Side-chain swaps in a nanobody designed against a Nocardia HicA toxin

The target is a type II toxin-antitoxin system HicA family toxin from Nocardia, with the sequence: MISEQPTRTILQELIRSGWSRKRQGKGSHSLWQCPTGQHSVTVPDGHTTIRAGVVRSIRKAVDGCSC

The starting nanobody, numbered sequentially rather than by an antibody scheme, is: EVQLLESGGGEVQPGGSLRLSCAASGFTFSLSSMSWYRQAPGKQREWVSTINRVGVTEYAESVKGRFTISRDNAKNTLYLQMSSLRAEDTAVYYCAAAKRGGSFYSLRNESYYNYWGQGTLVTVKP

In silico complex, binder last:
């Protein structure tokens, strides 16, 4: 069901869902925001892959955004 | 109360065109993700196309290049322009809504949609 994913795949999911990078965070993470700017999620986009638990959390944030 | 009402179905000959409409009420249409599904007699309901709240679209491979999904947020209406119709496109077409965004992985999942219209019949006859 939910598995580890290439980082590029997850970033493409975010972009196609209308999310955008708001700013780069420290280290290997970035802050991404939903189309209205009311929700944010931290993405470990400095890594080549994103572990399943983090993939699940990112997708849950995208799926739950009603703003 | 959420309401979705499809219209525009009918009979057409192969190669013909139809435009389906889905009038929506009871939710903030502009913040929603919308899909078309279809169900042929004796078959499972299948995904046809999705348009998310920012206007990005996806299509089932079987309709890509022939169908165009669109939305008019000012009129709270979802559209499906169908062209080059084939006999296999014969089905009841359903409008579905989720009052939220979602990734396309979730938006193709039938269970993601809580609100469904009653359907409009499209018949493609030789």
């Amino acid at each position: 069901m939910i598995s580890e994913q290439p980082t590029r795949t997850i970033l493409q999911e975010l972009i196609r869902s209308g999310w955008s990078r708001k700013r780069q965070g420290k280290g290997s993470h970035s802050l991404w925001q939903c189309p209205t700017g009311q929700h944010s999620v931290t993405v470990p986009d400095g890594h080549t892959t994103i572990r399943a638990g983090v993939v699940r959390s990112i997708r849950k944030a995208v799926d739950g955004c009603s703003c | 109360e959420v309401q979705l009402l499809e219209s525009g179905g009918g009979e057409v000959q192969p190669g013909g065109s139809l435009r389906l409409s889905c009038a929506a009420s009871g939710f903030t249409f502009s913040l929603s993700s919308m899909s078309w599904y279809r169900q042929a007699p004796g078959k499972q309901r299948e995904w046809v196309s999705t348009i998310n709240r920012v206007g990005v679209t996806e299509y089932a491979e079987s309709v890509k290049g022939r169908f165009t999904i669109s939305r008019d947020n000012a009129k709270n209406t979802l559209y499906l322009q169908m062209s080059s119709l084939r006999a296999e496109d014969t089905a009841v077409y359903y409008c579905a809504a989720a009052k939220r965004g979602g990734s396309f992985y979730s938006l193709r999942n039938e269970s993601y949609y809580n609100y469904w219209g009653q359907g409009t019949l499209v018949t493609v006859k030789p």

All structures and binding outcomes described here are computed predictions, and none has been measured.

The first round makes the swap F104Y in CDR3, which, per the model, probably impairs recognition of the target. Phe104 lies against the target's Arg16, whereas the tyrosine variant cannot be placed reliably. The added hydroxyl may be hard to accommodate there. The starting design remains the parent sequence, the best so far and the basis for the next swap.

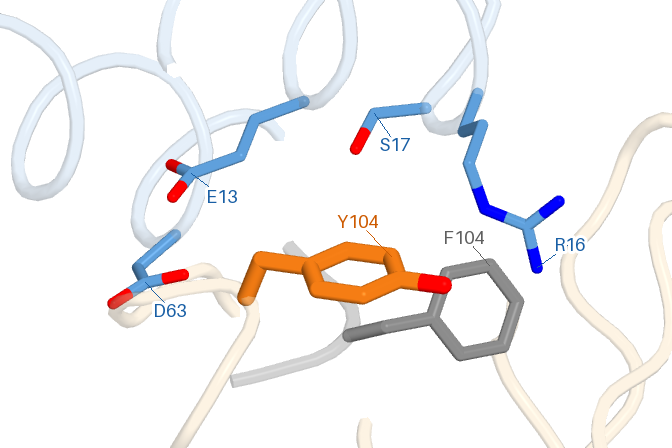
F104Y overlaid on the parent pose near target Glu13, Arg16, Ser17 and Asp63, with the old side chain gray, the new one orange and target residues blue. Here and below, any dashes link polar atoms that lie close in one sampled model; the text goes by what most predictions agree on, which may be fewer bonds.

The S103N variant is predicted to bind less strongly and is set aside. Ser103 of CDR3 hydrogen-bonds through its backbone to the target's Asp63. Asparagine could in principle make the same bond, yet no dependable complex emerges, suggesting that the larger side chain fits poorly.

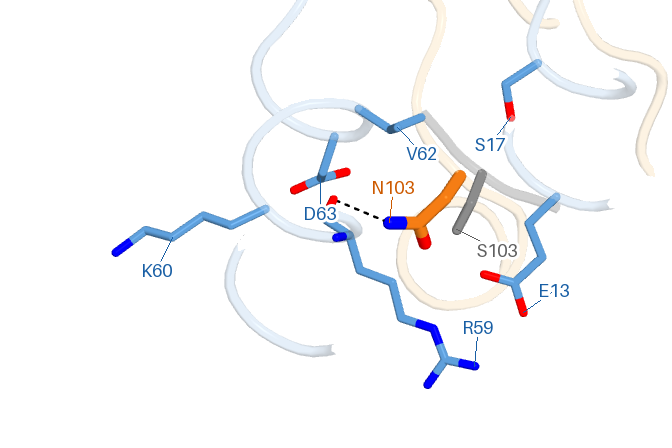
S103N beside target Ser17, Arg59, Val62 and Asp63.

In this model, E58D in CDR2 with A98G in CDR3 appears to leave the binder worse at binding the target. Glu58 rests against the target's Arg16 and forms a salt bridge with it, while Ala98 has no persistent contact. The variant's position is uncertain. Aspartate may be too short, or glycine may loosen the loop, and neither is kept.

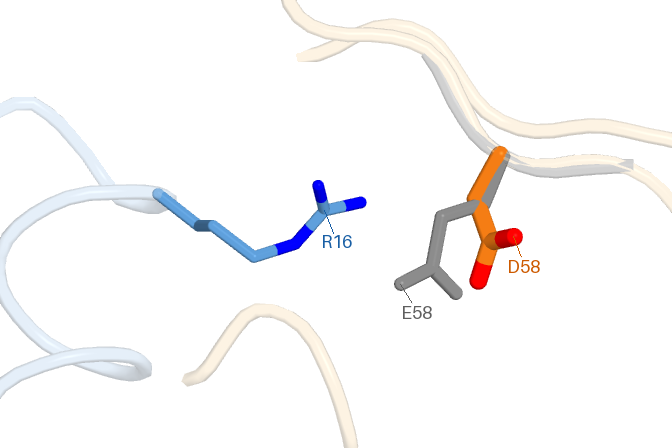
E58D overlaid on the parent pose beside target Arg16.

Given R53I in CDR2 and K99Y in CDR3, the model would expect diminished binding. Arg53 lies against the target's Pro35 and hydrogen-bonds to the backbone of its Cys65 and Cys67, while Lys99 only grazes its Ser66. Isoleucine has no side-chain donor, which could explain why the variant finds no clear placement, although the tyrosine may contribute. Both swaps are dropped.

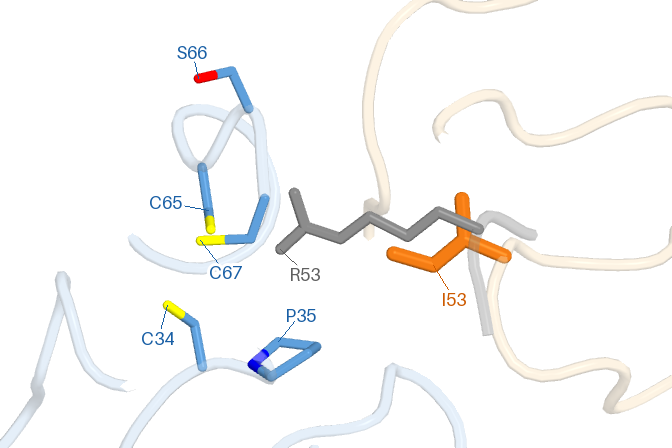
R53I near target Pro35, Cys65, Ser66 and Cys67.

Per the model, pairing V54T in CDR2 with S106K in CDR3 probably impairs recognition. Val54 touches the target's Gly18 and Pro35, and Ser106 hydrogen-bonds to its Asp63. Although lysine complements that aspartate in charge, the variant has no reliable bound arrangement. Either lysine's length or threonine's polarity could be responsible, and the parent sequence stands.

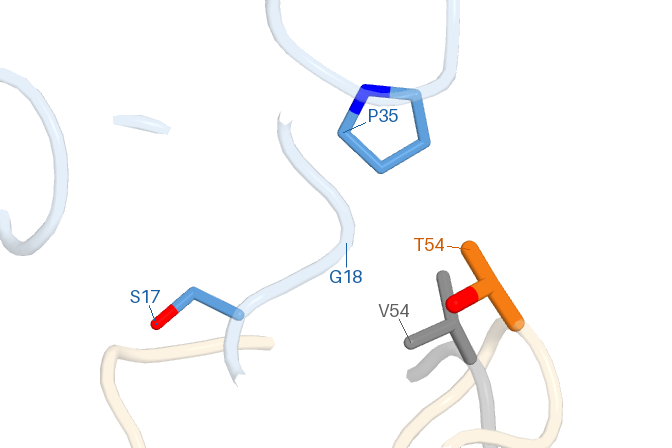
V54T near target Ser17, Gly18 and Pro35.

The Y105Q variant is expected to bind about as strongly as the parent sequence. Tyr105 in CDR3 leans on the target's Arg59, and glutamine hydrogen-bonds to that residue instead. One kind of contact seems to compensate for the other, and with no clear gain the tyrosine stays.

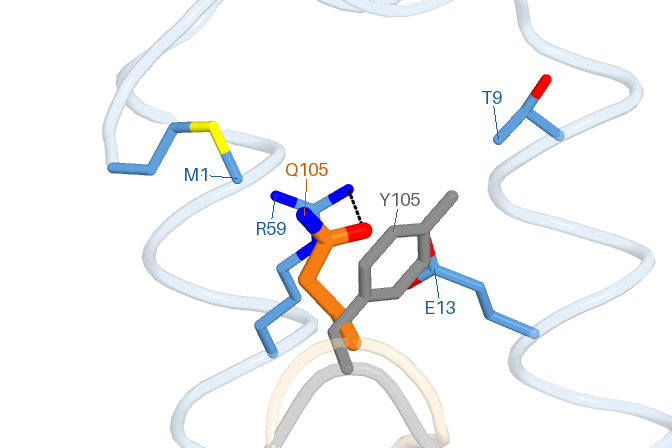
Y105Q near target Met1, Thr9, Glu13 and Arg59.

In this model, S103R appears to make the nanobody a poorer binder. The backbone bond from Ser103 to the target's Asp63 gives way to an ill-defined complex, even though arginine could pair with aspartate. Together with the asparagine result, this points to limited room at this CDR3 position, and serine is retained.

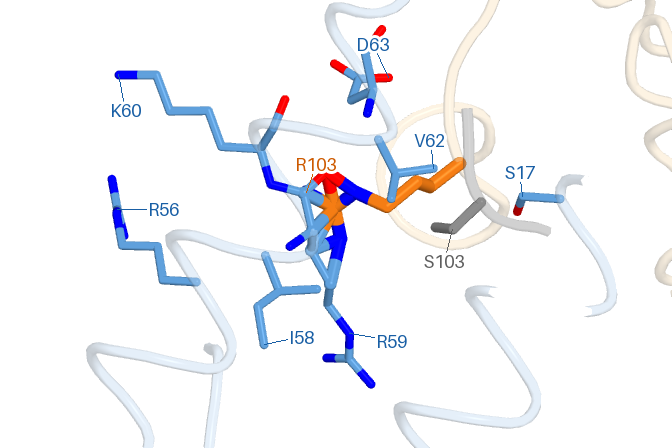
S103R among target Ser17, Arg56, Arg59, Val62 and Asp63.

Given G101K in CDR3, the model would expect weaker binding. Gly101 forms a backbone-to-backbone hydrogen bond with the target's Cys65, and the lysine variant cannot be positioned with any certainty. So close an approach of two main chains may depend on glycine's small size or flexibility. The swap is discarded.

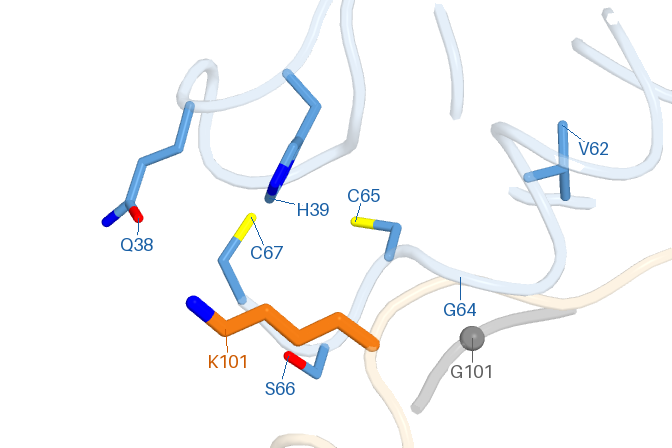
G101K overlaid on the parent pose near target Val62, Gly64, Cys65 and Ser66.

Per the model, Y112F in CDR3 probably enhances recognition of the target. Tyr112 both touches the target's Asp63 and hydrogen-bonds to its backbone, and phenylalanine keeps only the packing. Elsewhere, the binder's Ser103 gains contact with target Val62, and its Glu58 stops packing against target Arg16. Removing the hydroxyl may let the loop settle more favorably. Y112F enters the parent sequence.

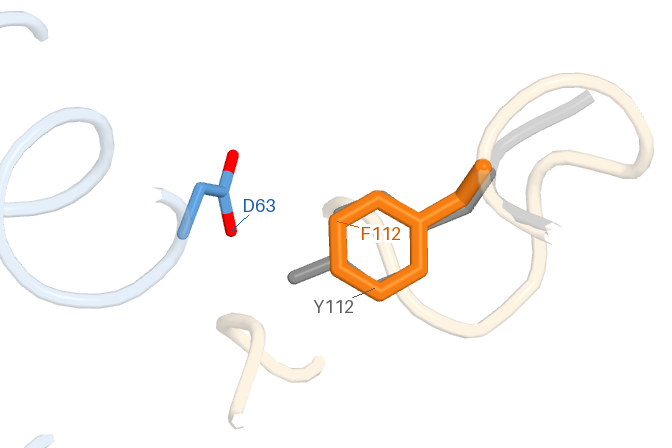
Y112F beside target Asp63.

The variant carrying S33A in CDR1 and V54I in CDR2 is predicted to bind about as strongly as this new parent sequence. Neither serine nor alanine at position 33 makes lasting contact. Val54 now touches only the target's Gly18, and isoleucine reaches its Ser17 as well. The wider contact brings no evident benefit to the pair, which is not adopted.

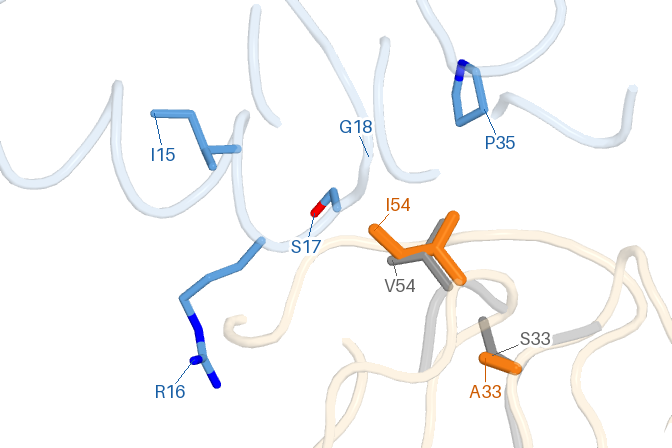
V54I and S33A, with target Arg16, Ser17, Gly18 and Pro35.

In this model, S111G in CDR3 appears to leave the binder better at binding the target. Neither residue is in steady touch with the toxin, so the contacts do not explain the gain. Glycine might permit a more comfortable backbone conformation next to Phe112. The parent sequence now carries S111G and Y112F.

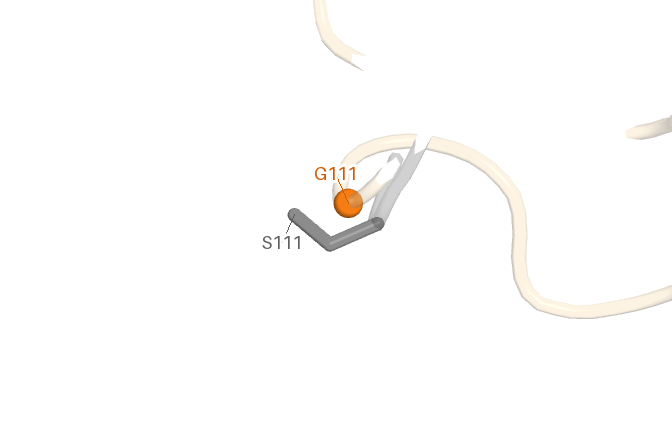
S111G, with no target residue near enough to be drawn.

Given F104E, the model would expect reduced binding. In place of the CDR3 ring lying against the target's Arg16, glutamate forms a salt bridge with that arginine and touches the target's Glu13. The nearby like charge and the lost aromatic surface may outweigh the new ion pair, and Phe104 stays.

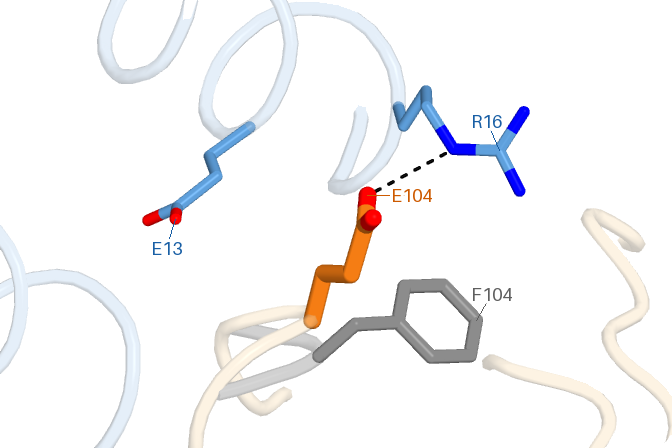
F104E beside target Glu13 and Arg16.

Per the model, R100I with F112H, both in CDR3, probably impairs recognition severely. In the parent sequence, Arg100 hydrogen-bonds to the backbone of target Asp63 and rests on target Ser66, while Phe112 lies against the same aspartate. The variant yields no trustworthy complex. Altering both partners of Asp63 is a plausible cause, but their shares cannot be separated, and both swaps are rejected.

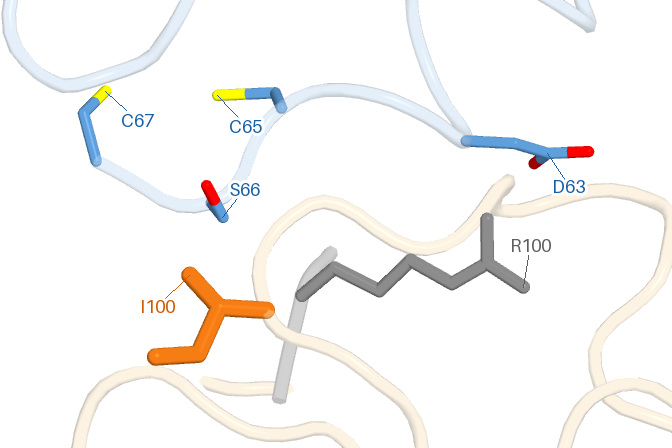
R100I overlaid on the parent pose near target Asp63, Cys65, Ser66 and Cys67.

The variant with V56W in CDR2 and S103W in CDR3 is expected to bind far less strongly and is not kept. Val56 touches the target's Arg16, and Ser103 now sits against target Val62 and bonds to target Asp63 through both backbone and side chain. With the tryptophans, no definite binding mode appears. Crowding would agree with the earlier swaps at 103, though position 56 may matter too.

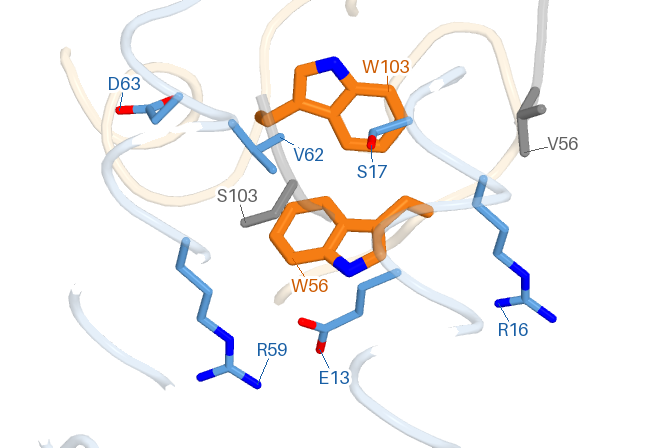
S103W and V56W near target Arg16, Ser17, Val62 and Asp63.

In this model, E58W in CDR2 appears to leave the binder much worse at binding the target. Glu58 in the current parent sequence both packs and forms a salt bridge with the target's Arg16, while the variant has no settled placement. Tryptophan removes the charge and adds bulk, so charge and fit may both count. Glutamate is retained.

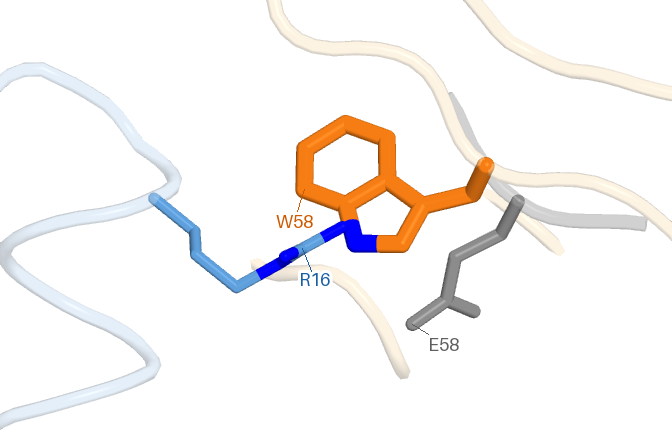
E58W beside target Arg16.

Given V56Q in CDR2 and R100L in CDR3, the model would expect greatly diminished binding. Val56 contacts the target's Arg16, and Arg100 its Asp63 and Ser66, but the variant's contacts cannot be assigned. Each position has now featured in two sharply unfavorable pairs without being changed alone, so either could be responsible. The parent sequence is unchanged.

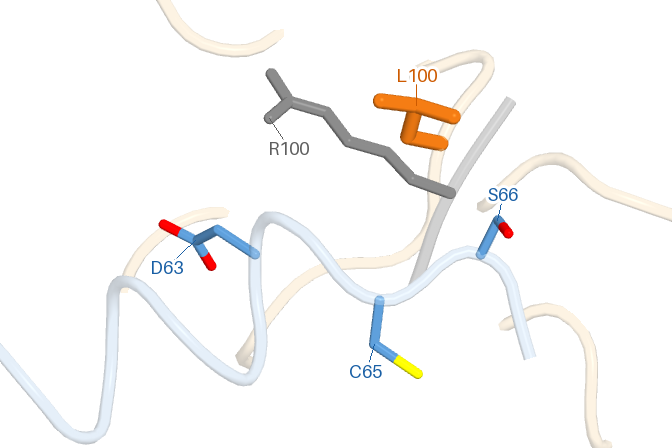
R100L near target Asp63, Cys65 and Ser66.

Per the model, the CDR3 reversion F112Y probably impairs recognition greatly. Phe112 lies against the target's Asp63, and restoring the hydroxyl leaves no convincing complex. Since the starting design accommodates tyrosine here, its cost may depend on the neighboring Gly111. Phenylalanine is favored in both backgrounds and stays.

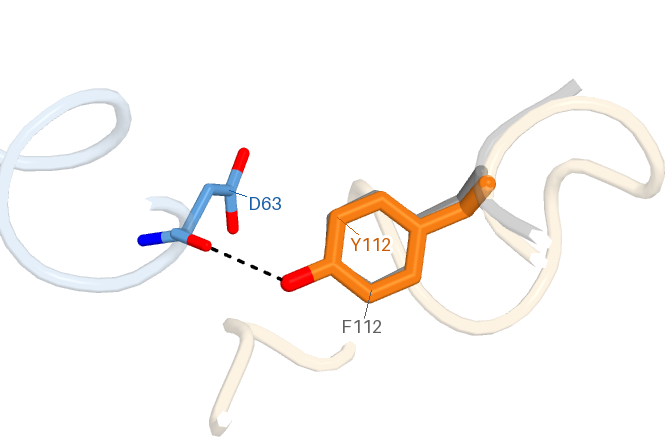
F112Y beside target Asp63.

The variant combining V54I in CDR2 with N109Q in CDR3 is predicted to bind more strongly, and both swaps are kept. Ile54 touches the target's Gly18 just as valine does, and position 109 has no regular contact before or after, so the contacts offer no explanation. V54I was earlier part of a neutral pair, and neither swap can be credited alone.

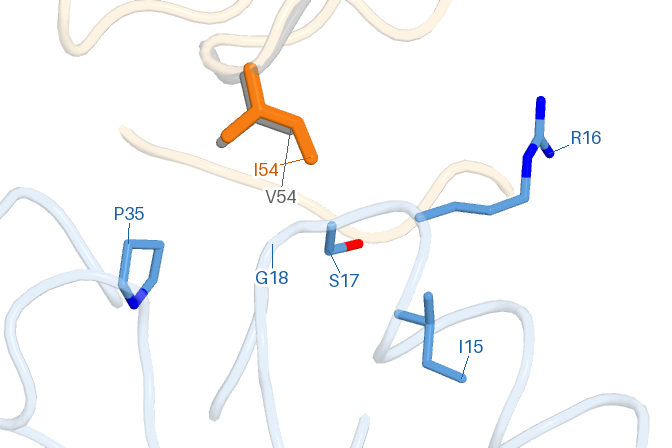
V54I near target Ile15, Arg16, Ser17, Gly18 and Pro35.

The best design overall therefore carries V54I, N109Q, S111G and Y112F. It is predicted to bind far better than the starting nanobody, with moderate confidence in the modelled interface.

Its sequence is: EVQLLESGGGEVQPGGSLRLSCAASGFTFSLSSMSWYRQAPGKQREWVSTINRIGVTEYAESVKGRFTISRDNAKNTLYLQMSSLRAEDTAVYYCAAAKRGGSFYSLRQEGFYNYWGQGTLVTVKP

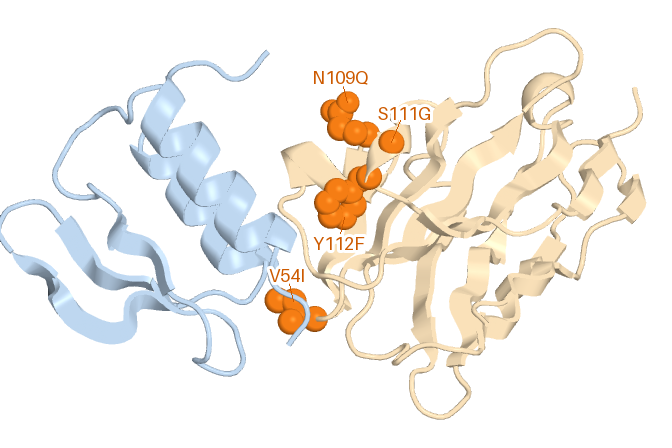
The whole final complex, with the target pale blue, the binder pale orange and the side chains that differ from the start as orange spheres.

The predictions favor a binder that surrounds the target's Arg16 and Asp63 and engages the backbone of its C-terminal loop. At Arg16, the binder supplies a backbone-directed hydrogen bond from Asn52, a main-chain bond from Thr57, nonpolar surface from Val56 and Phe104, and a salt bridge from Glu58. Single swaps support a plain aromatic ring at 104 and glutamate over a bulky neutral residue at 58. Nearby, either valine or isoleucine at binder position 54 covers target Gly18, and either tyrosine or glutamine at 105 serves target Arg59.

Around the target's Asp63, the favored binder has a small serine at 103, hydrogen bonds from Ser106 and Arg100, and phenylalanine rather than tyrosine at 112, preceded by glycine at 111. Its Gly101 and Arg53 bond to the main chain of target Cys65, with Arg53 and Leu31 also reaching target Cys67. The case for Arg53, Val56, Arg100 and Ser106 is less direct, since they are changed only in paired swaps.

The predictions disfavor larger side chains at binder positions 101 and 103, hydroxyls on the rings at 104 and 112, and charges that complement the target at the apparent expense of fit. The predicted gains come from modest swaps that preserve most existing contacts, including changes in CDR3 at positions that do not steadily touch the toxin.